Biochemist: The target is a bacterial dodecin domain-containing protein: MTLLKSIEVVAESDQSWEDAARRGIRIASQTIRNIRSMSVTDFEAVVDGDEIRLFRVHAKIAFAREPMDDGVAR

The starting antibody Fv is: VH: EVQLVESGGGVVQPGGSLRLSCAVSGFTISSYFMHWVRQAPGKGLDWVSLIRGGGGKKYYADSVKGRFTISRDSSKNSLYLQMNSLRTEDTALYYCAKDNTYSAYVFINTGLIWGQGTMVTVSS VL: DIQMTQSPSSLSASVGDRVTITCRASQSISYNLNWYQQKPGKAPKLLIYVADILESGVPSRFSGSGSGTDFTLTISSLQPEDFATYYCQQYSQLPLTFGPGTKVDIK

Structure prediction before any mutation:
Amino acid sequence: MTLLKSIEVVAESDQSWEDAARRGIRIASQTIRNIRSMSVTDFEAVVDGDEIRLFRVHAKIAFAREPMDDGVAR
Amino acid sequence: EVQLVESGGGVVQPGGSLRLSCAVSGFTISSYFMHWVRQAPGKGLDWVSLIRGGGGKKYYADSVKGRFTISRDSSKNSLYLQMNSLRTEDTALYYCAKDNTYSAYVFINTGLIWGQGTMVTVSS
Amino acid sequence: DIQMTQSPSSLSASVGDRVTITCRASQSISYNLNWYQQKPGKAPKLLIYVADILESGVPSRFSGSGSGTDFTLTISSLQPEDFATYYCQQYSQLPLTFGPGTKVDIK
Repeated sequence: MTLLKSIEVVAESDQSWEDAARRGIRIASQTIRNIRSMSVTDFEAVVDGDEIRLFRVHAKIAFAREPMDDGVAR
Repeated sequence: EVQLVESGGGVVQPGGSLRLSCAVSGFTISSYFMHWVRQAPGKGLDWVSLIRGGGGKKYYADSVKGRFTISRDSSKNSLYLQMNSLRTEDTALYYCAKDNTYSAYVFINTGLIWGQGTMVTVSS
Repeated sequence: DIQMTQSPSSLSASVGDRVTITCRASQSISYNLNWYQQKPGKAPKLLIYVADILESGVPSRFSGSGSGTDFTLTISSLQPEDFATYYCQQYSQLPLTFGPGTKVDIK
């Protein structure tokens, strides 16, 4: 049985929380293989005047190792 | 080849000011999170500040907030640390550091790549 | 702030020994941990990121393990060039924080 590992990221966007989350996955995938899911722990917005200037996502990205020949994930 | 070269260190009295510079080569500074980290003589490592590659958002350790300002100049491919109201406890070797992750907006620190440092001594 | 501790603070070992250094975080940091080597008079050098991924060019005798609050750096067969101080560093939240270091002396 393969246990999922996780890494925490903070992603920012001037467009939306959705875009921030997508950037988070894209950038994490440069280093981390077999990404399975993202769990967003916090949505933040930095406000300037009466407008949101920056969207921020705090997230955990779950990933797995590649299967081994003996059937045990390492 | 990635290189980071710090300069601008020196000896200053408490309450004084210094501006540190870091000239970088081998990468575009605005594509990465950039950091300052310091090490007092014979002591451990103490994170000071970072600046986000995109948009230039800045973050500081509480011990320097309001006194230090991180900045960059993309046209000179350089990072700066303006240090005001210096205290004896700010005495340290100051390192410029590049975040290893190629990202301007997503903070996932896969390590730091360090310069050689510039020494700041604050003494009366 | 997340406090990082390391054990031992220093050690002496012979060439060829297996060396184990531990790092503990005051709260869970998932896999958000880096390891650095600092030789006297030099800048820190990245060894391991994401707790267990070896940086390019780092000898395979170095390995990392652990997650959450407890992490280990292992040198499988200590070499003379491994005389240094080793630091762990978390990046789960700002401010970034480092362990106090473990000094490794060659006996």

Structural biologist: All the structures and binding effects we discuss are inferred by computation, not measured.

Biochemist: With H: and L: marking the sequentially numbered antibody chains, and target residues unprefixed, is H:K57R a favourable change?

Structural biologist: H:Lys57, in CDR-H2, lies near the like charges of Arg53 and Arg56. The prediction is favourable, so this mutant becomes the working design. The arginine remains near Arg56 but rests against Leu54, while H:Thr110 meets Thr31. The added packing probably explains the gain.

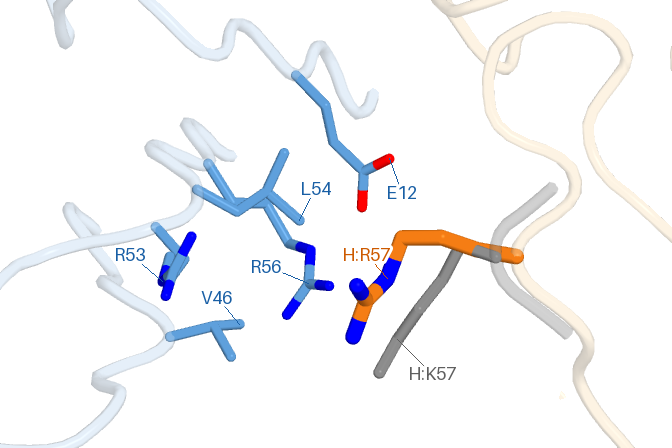
H:K57R is shown near Arg53, Leu54 and Arg56, with the old side chain gray, the new one orange and target residues blue. Only one of the repeated predictions is pictured each time, with dashes for its possible hydrogen bonds; a bond that most other predictions lack is treated as absent in the text.

Biochemist: Is H:Y102R worth pursuing?

Structural biologist: H:Tyr102, in CDR-H3, hydrogen-bonds through its backbone to Gln30. Predicted binding is essentially unchanged, so tyrosine stays. Arginine only grazes Ile27 and Gln30, suggesting this side chain contributes little.

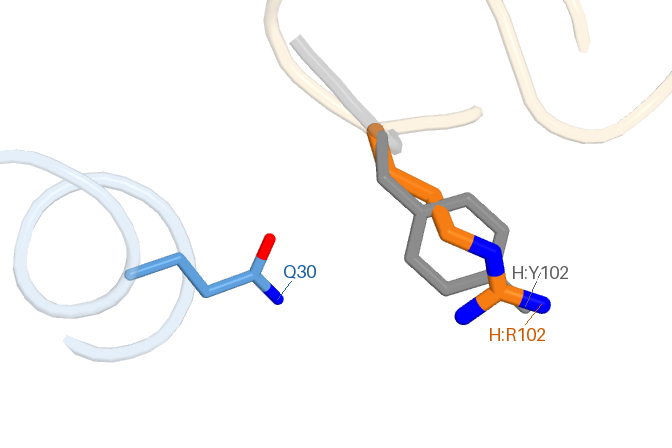
H:Y102R is shown beside Gln30.

Biochemist: How does L:S92R look for binding?

Structural biologist: L:Ser92, in CDR-L3, hydrogen-bonds to Glu8. The outlook is poor: modelled binding deteriorates. Arginine forms a salt bridge with Glu8, but L:Ser30 loses its packing against that glutamate, as does L:Tyr91 against Ile7. The longer side chain seems to cost its neighbours more than the charge pair repays.

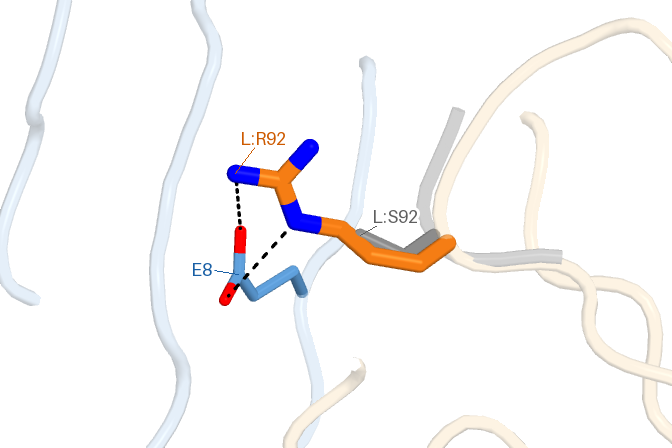
L:S92R is shown beside Glu8.

Biochemist: After H:T101V, how well does the antibody bind?

Structural biologist: H:Thr101, in CDR-H3, only brushes Ile27 and Gln30. The mutant is predicted to bind less well. Valine also makes little contact, while packing is lost between H:Arg52 and Glu12, and from both H:Thr110 and L:Tyr49 to Thr31. Threonine's hydroxyl may help shape the loop.

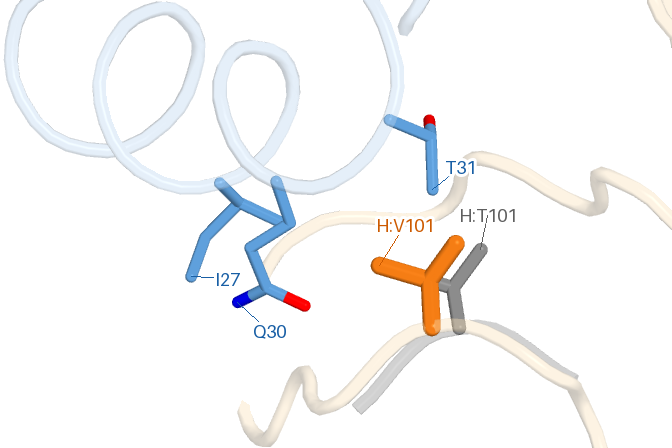
H:T101V is shown with Ile27, Gln30 and Thr31.

Biochemist: Do H:S103N and H:I108P together leave affinity intact?

Structural biologist: Both lie in CDR-H3, where H:Ser103 touches Ile27 and H:Ile108 nestles against Ile7, Val9 and Ala28. Predicted affinity drops sharply, and no reliable binding arrangement emerges. Proline could distort the backbone and sacrifice hydrophobic contact, but either mutation might be responsible.

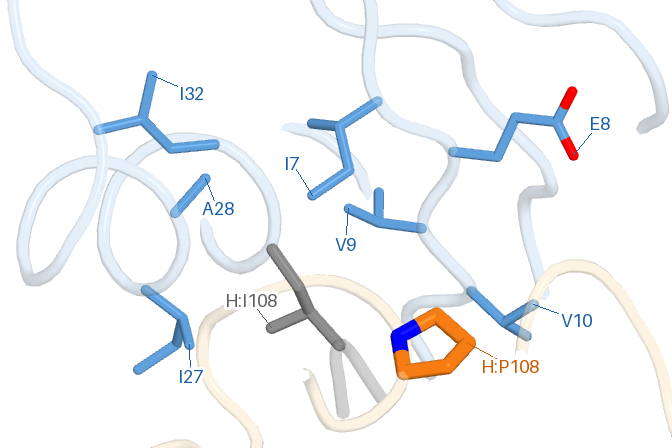
H:I108P is overlaid on the earlier design's pose, near Ile7, Val9 and Ala28.

Biochemist: Can I order H:S103V alone without worrying about losing binding?

Structural biologist: That replaces the same serine against Ile27. No, binding is expected to fall steeply. The antibody cannot be placed with confidence, so I can only infer that a branched side chain is too bulky here, or that the hydroxyl matters.

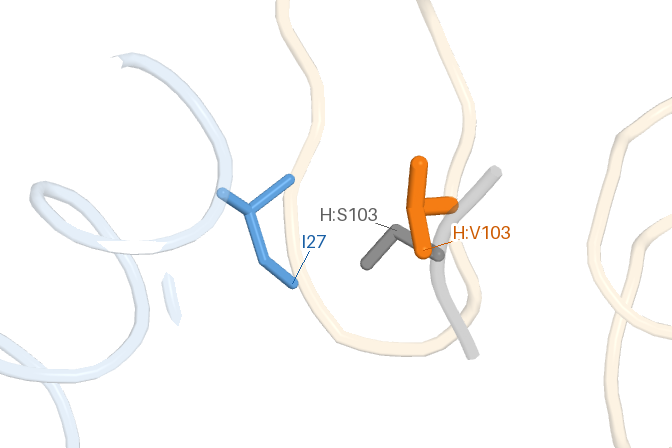
H:S103V is shown beside Ile27.

Biochemist: Is H:R57N with H:F107I a favourable change?

Structural biologist: H:Arg57 leans on Leu54, and H:Phe107, in CDR-H3, pairs backbone to backbone with Val10. The prediction is strongly unfavourable. Isoleucine keeps that bond and adds packing against Val10, but asparagine scarcely reaches the target. H:Ile108 and L:Val50 also lose Ile7, and H:Arg52 its packing with Glu12. These scattered losses probably outweigh the gain, though I cannot assign them to one mutation.

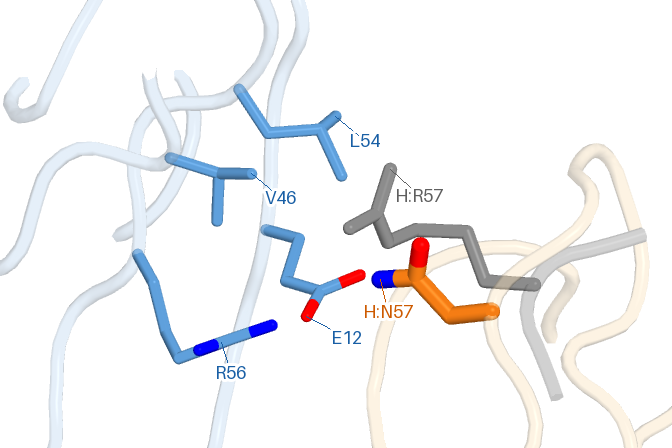
H:R57N is shown with Glu12, Leu54 and Arg56.

Biochemist: Is H:F107W plus L:V50I worth pursuing?

Structural biologist: H:Phe107 has that backbone bond to Val10, and L:Val50, in CDR-L2, contacts Ile7. No, computed binding is much worse, with no dependable model of the complex. Both replacements are larger, so crowding at either site is plausible.

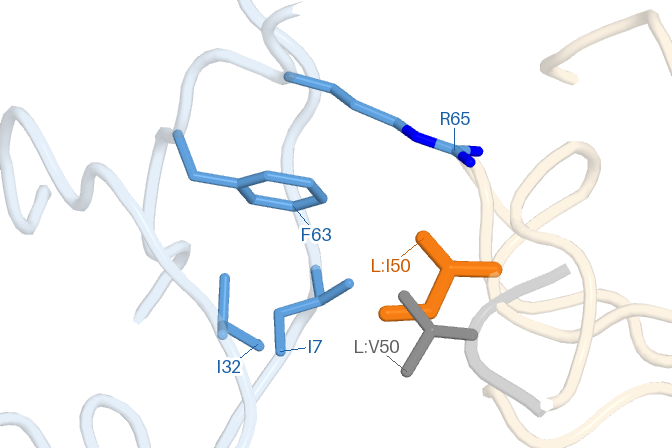
L:V50I is shown with Ile7, Ile32, Phe63 and Arg65.

Biochemist: How does L:Y31S with L:Y91W look?

Structural biologist: L:Tyr31, in CDR-L1, lies against Lys5 and Ser6 and pairs with the Ser6 backbone; L:Tyr91, in CDR-L3, touches Ile7. It looks very promising: predicted binding improves greatly, and both mutations join the working design. Serine keeps the pairing and adds a side-chain hydrogen bond to the Ser6 backbone, while tryptophan retains Ile7. L:Val50 loses Ile7, but L:Asn32 gains it, H:Ile108 reaches Ile27, and the L:Gly66 backbone bonds to Lys5. A small polar residue and a broader ring may together seat the antibody more closely along this strand.

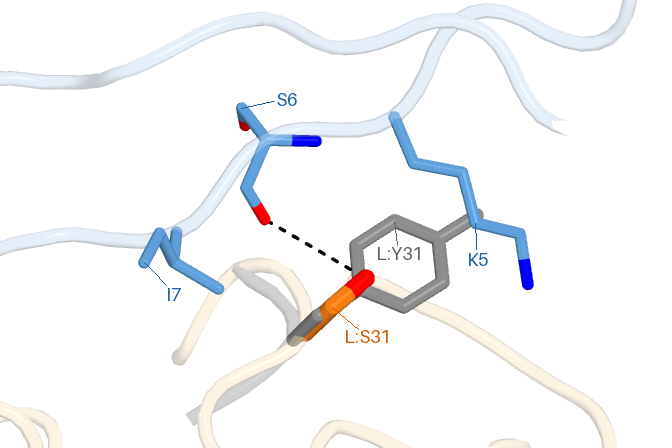
L:Y31S is shown with Lys5, Ser6 and Ile7.

Biochemist: After H:R52E and L:N32K, how well does it bind?

Structural biologist: H:Arg52, in CDR-H2, forms a salt bridge with Glu12. L:Asn32, in CDR-L1, fits against Ile7 and Glu8 and hydrogen-bonds to the Glu8 backbone. Predicted binding is far weaker, and the bound position is uncertain. Glutamate might repel Glu12, and lysine may be too long for asparagine's niche.

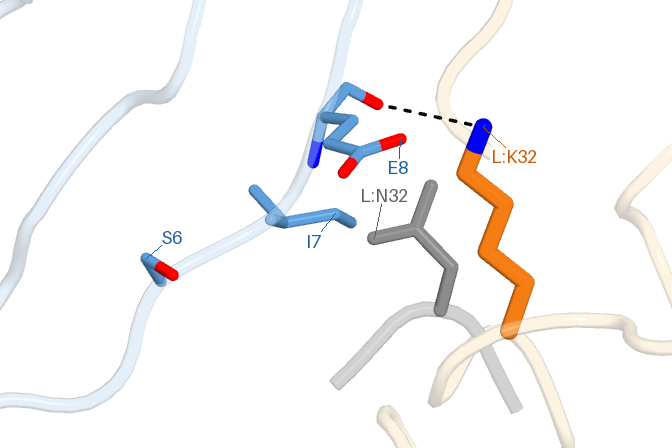
L:N32K is shown with Ser6, Ile7 and Glu8.

Biochemist: Do H:R52K and L:S31N leave affinity intact?

Structural biologist: H:Arg52 pairs with Glu12, and L:Ser31 bonds to the Ser6 backbone. No, computed affinity drops. Both replacements preserve those interactions, and asparagine adds contact with Lys5. However, the new lysine sits near positive Arg56, L:Gly66 loses its bond to Lys5, and H:Thr110 leaves Thr31. Repulsion or a looser fit could be responsible.

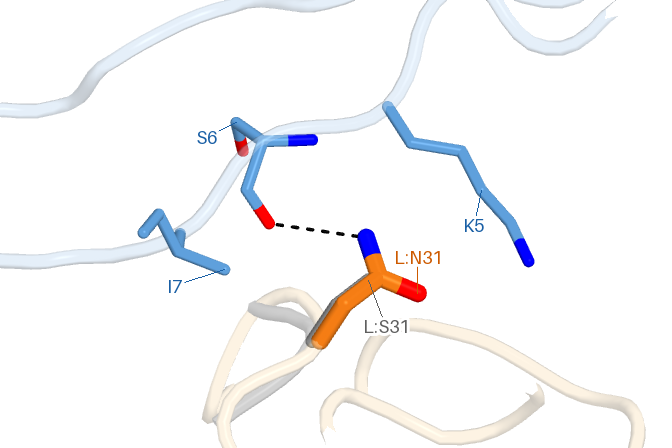
L:S31N is shown with Lys5, Ser6 and Ile7.

Biochemist: Can I order H:Y105W with L:S30N without losing binding?

Structural biologist: H:Tyr105, in CDR-H3, pairs with the Glu12 backbone, and L:Ser30, in CDR-L1, touches and hydrogen-bonds to Glu8. Yes, binding is expected to hold steady, though neither mutation is carried forward. Those contacts survive, tryptophan adds packing with Glu12, Arg23 and Leu54, and asparagine bonds to Ser6. Losses apparently offset this: the L:Ser31 side-chain bond goes, as does packing of L:Asn32 with Glu8 and H:Thr110 with Thr31.

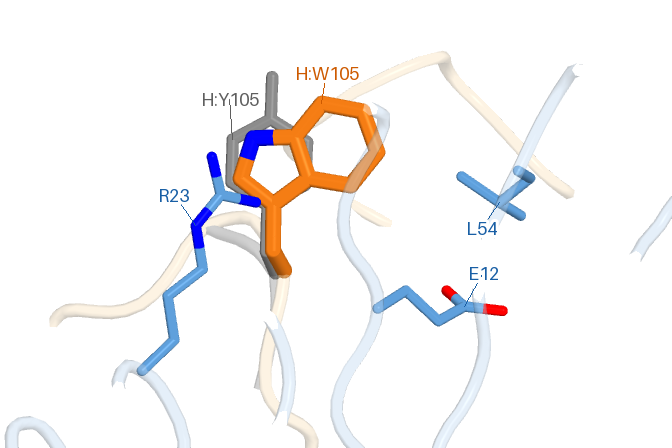
H:Y105W is shown with Glu12, Arg23 and Leu54.

Biochemist: Is H:I108M with L:N32R favourable?

Structural biologist: H:Ile108 sits among Ile7, Val9, Ile27 and Ala28, while L:Asn32 holds Ile7 and Glu8. The pair is predicted to be highly unfavourable, and yields no trustworthy pose. Longer, more flexible side chains may fit these sites poorly, but their effects cannot be separated.

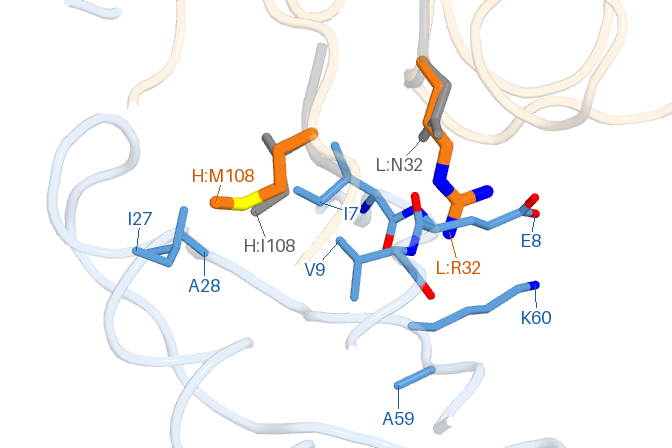
H:I108M and L:N32R are overlaid on the earlier design's pose, near Ile7, Glu8, Val9, Ile27 and Ala28.

Biochemist: Is H:S103G plus L:S31D worth pursuing?

Structural biologist: H:Ser103 touches Ile27, and L:Ser31 bonds to the Ser6 backbone. No, modelled binding is worse. Aspartate keeps those bonds and forms a salt bridge with Lys5, and H:Arg57 gains one with Glu12. But glycine makes no lasting contact, and L:Gly66 loses Lys5. Lost packing and a floppier CDR-H3 may outweigh the charge pairs, although aspartate could share the blame.

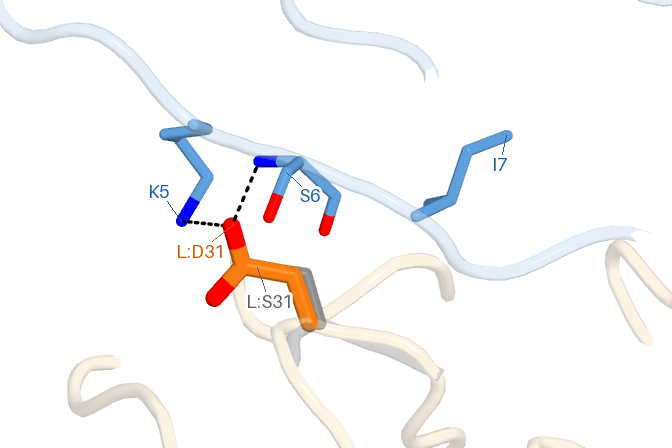
L:S31D is shown with Lys5, Ser6 and Ile7.

Biochemist: How does H:R52Y with H:Y102P look?

Structural biologist: H:Arg52 has its salt bridge to Glu12, while H:Tyr102 now only skims Ile27 and Gln30. It looks promising: predicted binding improves, and both enter the working design. H:Tyr52 hydrogen-bonds to Glu12 and also lies against it, which may more than replace the salt bridge. Proline hardly contacts the target but could stiffen the loop. Either might supply the gain.

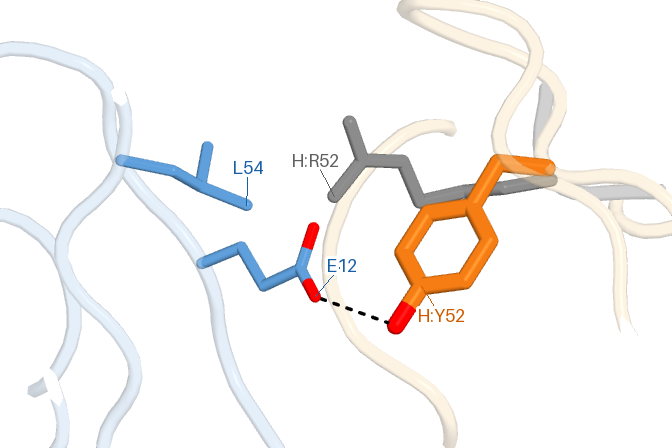
H:R52Y is shown with Glu12 and Leu54.

Biochemist: After L:N32Q and L:Y49Q, how well does it bind?

Structural biologist: L:Asn32 contacts Ile7 and Glu8, bonding to the latter's backbone, and framework residue L:Tyr49 just grazes Thr31. It is predicted to bind far less well. Both glutamines keep those contacts, and CDR-H3 gains some packing, but H:Tyr52 lets go of Glu12 and L:Ser30 loses its hydrogen bond to Glu8. The antibody may shift to accommodate the pair.

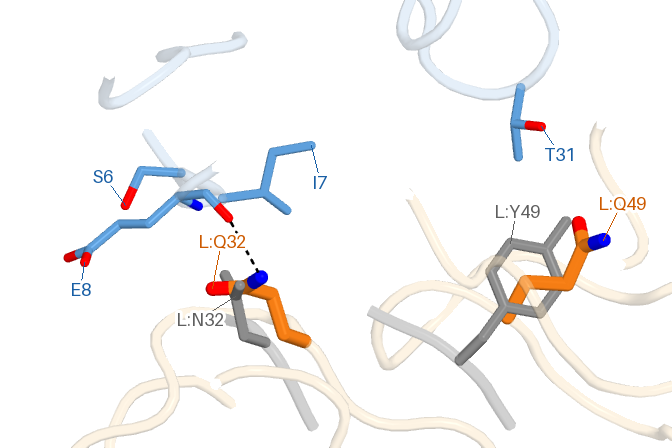
L:N32Q and L:Y49Q are shown with Ser6, Ile7, Glu8 and Thr31.

Biochemist: Which design comes out best overall?

Structural biologist: The one carrying H:R52Y, H:K57R, H:Y102P, L:Y31S and L:Y91W, which has a confidently modelled interface and far better predicted binding than the start: VH: EVQLVESGGGVVQPGGSLRLSCAVSGFTISSYFMHWVRQAPGKGLDWVSLIYGGGGRKYYADSVKGRFTISRDSSKNSLYLQMNSLRTEDTALYYCAKDNTPSAYVFINTGLIWGQGTMVTVSS VL: DIQMTQSPSSLSASVGDRVTITCRASQSISSNLNWYQQKPGKAPKLLIYVADILESGVPSRFSGSGSGTDFTLTISSLQPEDFATYYCQQWSQLPLTFGPGTKVDIK

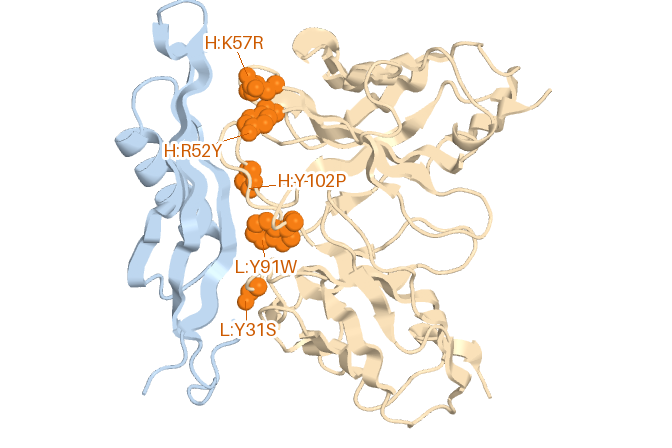
The final complex is shown with the target pale blue, the antibody pale orange and side chains that differ from the start as orange spheres.

Biochemist: What does this target want from a binder?

Structural biologist: The predictions favour backbone pairing along its Lys5 to Glu12 strand, through L:Ser31, H:Phe107 and H:Tyr105. Beside that, they favour hydrophobic side chains: H:Val106 and H:Ile108 spanning strand and helix, and L:Trp91 on Ile7.

Neutral hydrogen-bonding residues suit the target's glutamates, with L:Ser30, L:Asn32 and L:Ser92 around Glu8 and H:Tyr52 at Glu12. H:Arg57 supplies reach to Leu54, and acidic L:Asp52 meets Lys5 and Arg65. Heavy-chain position 102 tolerates very different residues.

The predictions favour keeping H:Thr101 and H:Ser103 small and polar, and avoiding arginine in place of L:Ser92. Lengthening L:Asn32 or replacing H:Phe107 or H:Ile108 also looks risky, though that evidence comes only from paired mutations. An extra salt bridge appears to be a poor trade when neighbouring contacts are lost with it.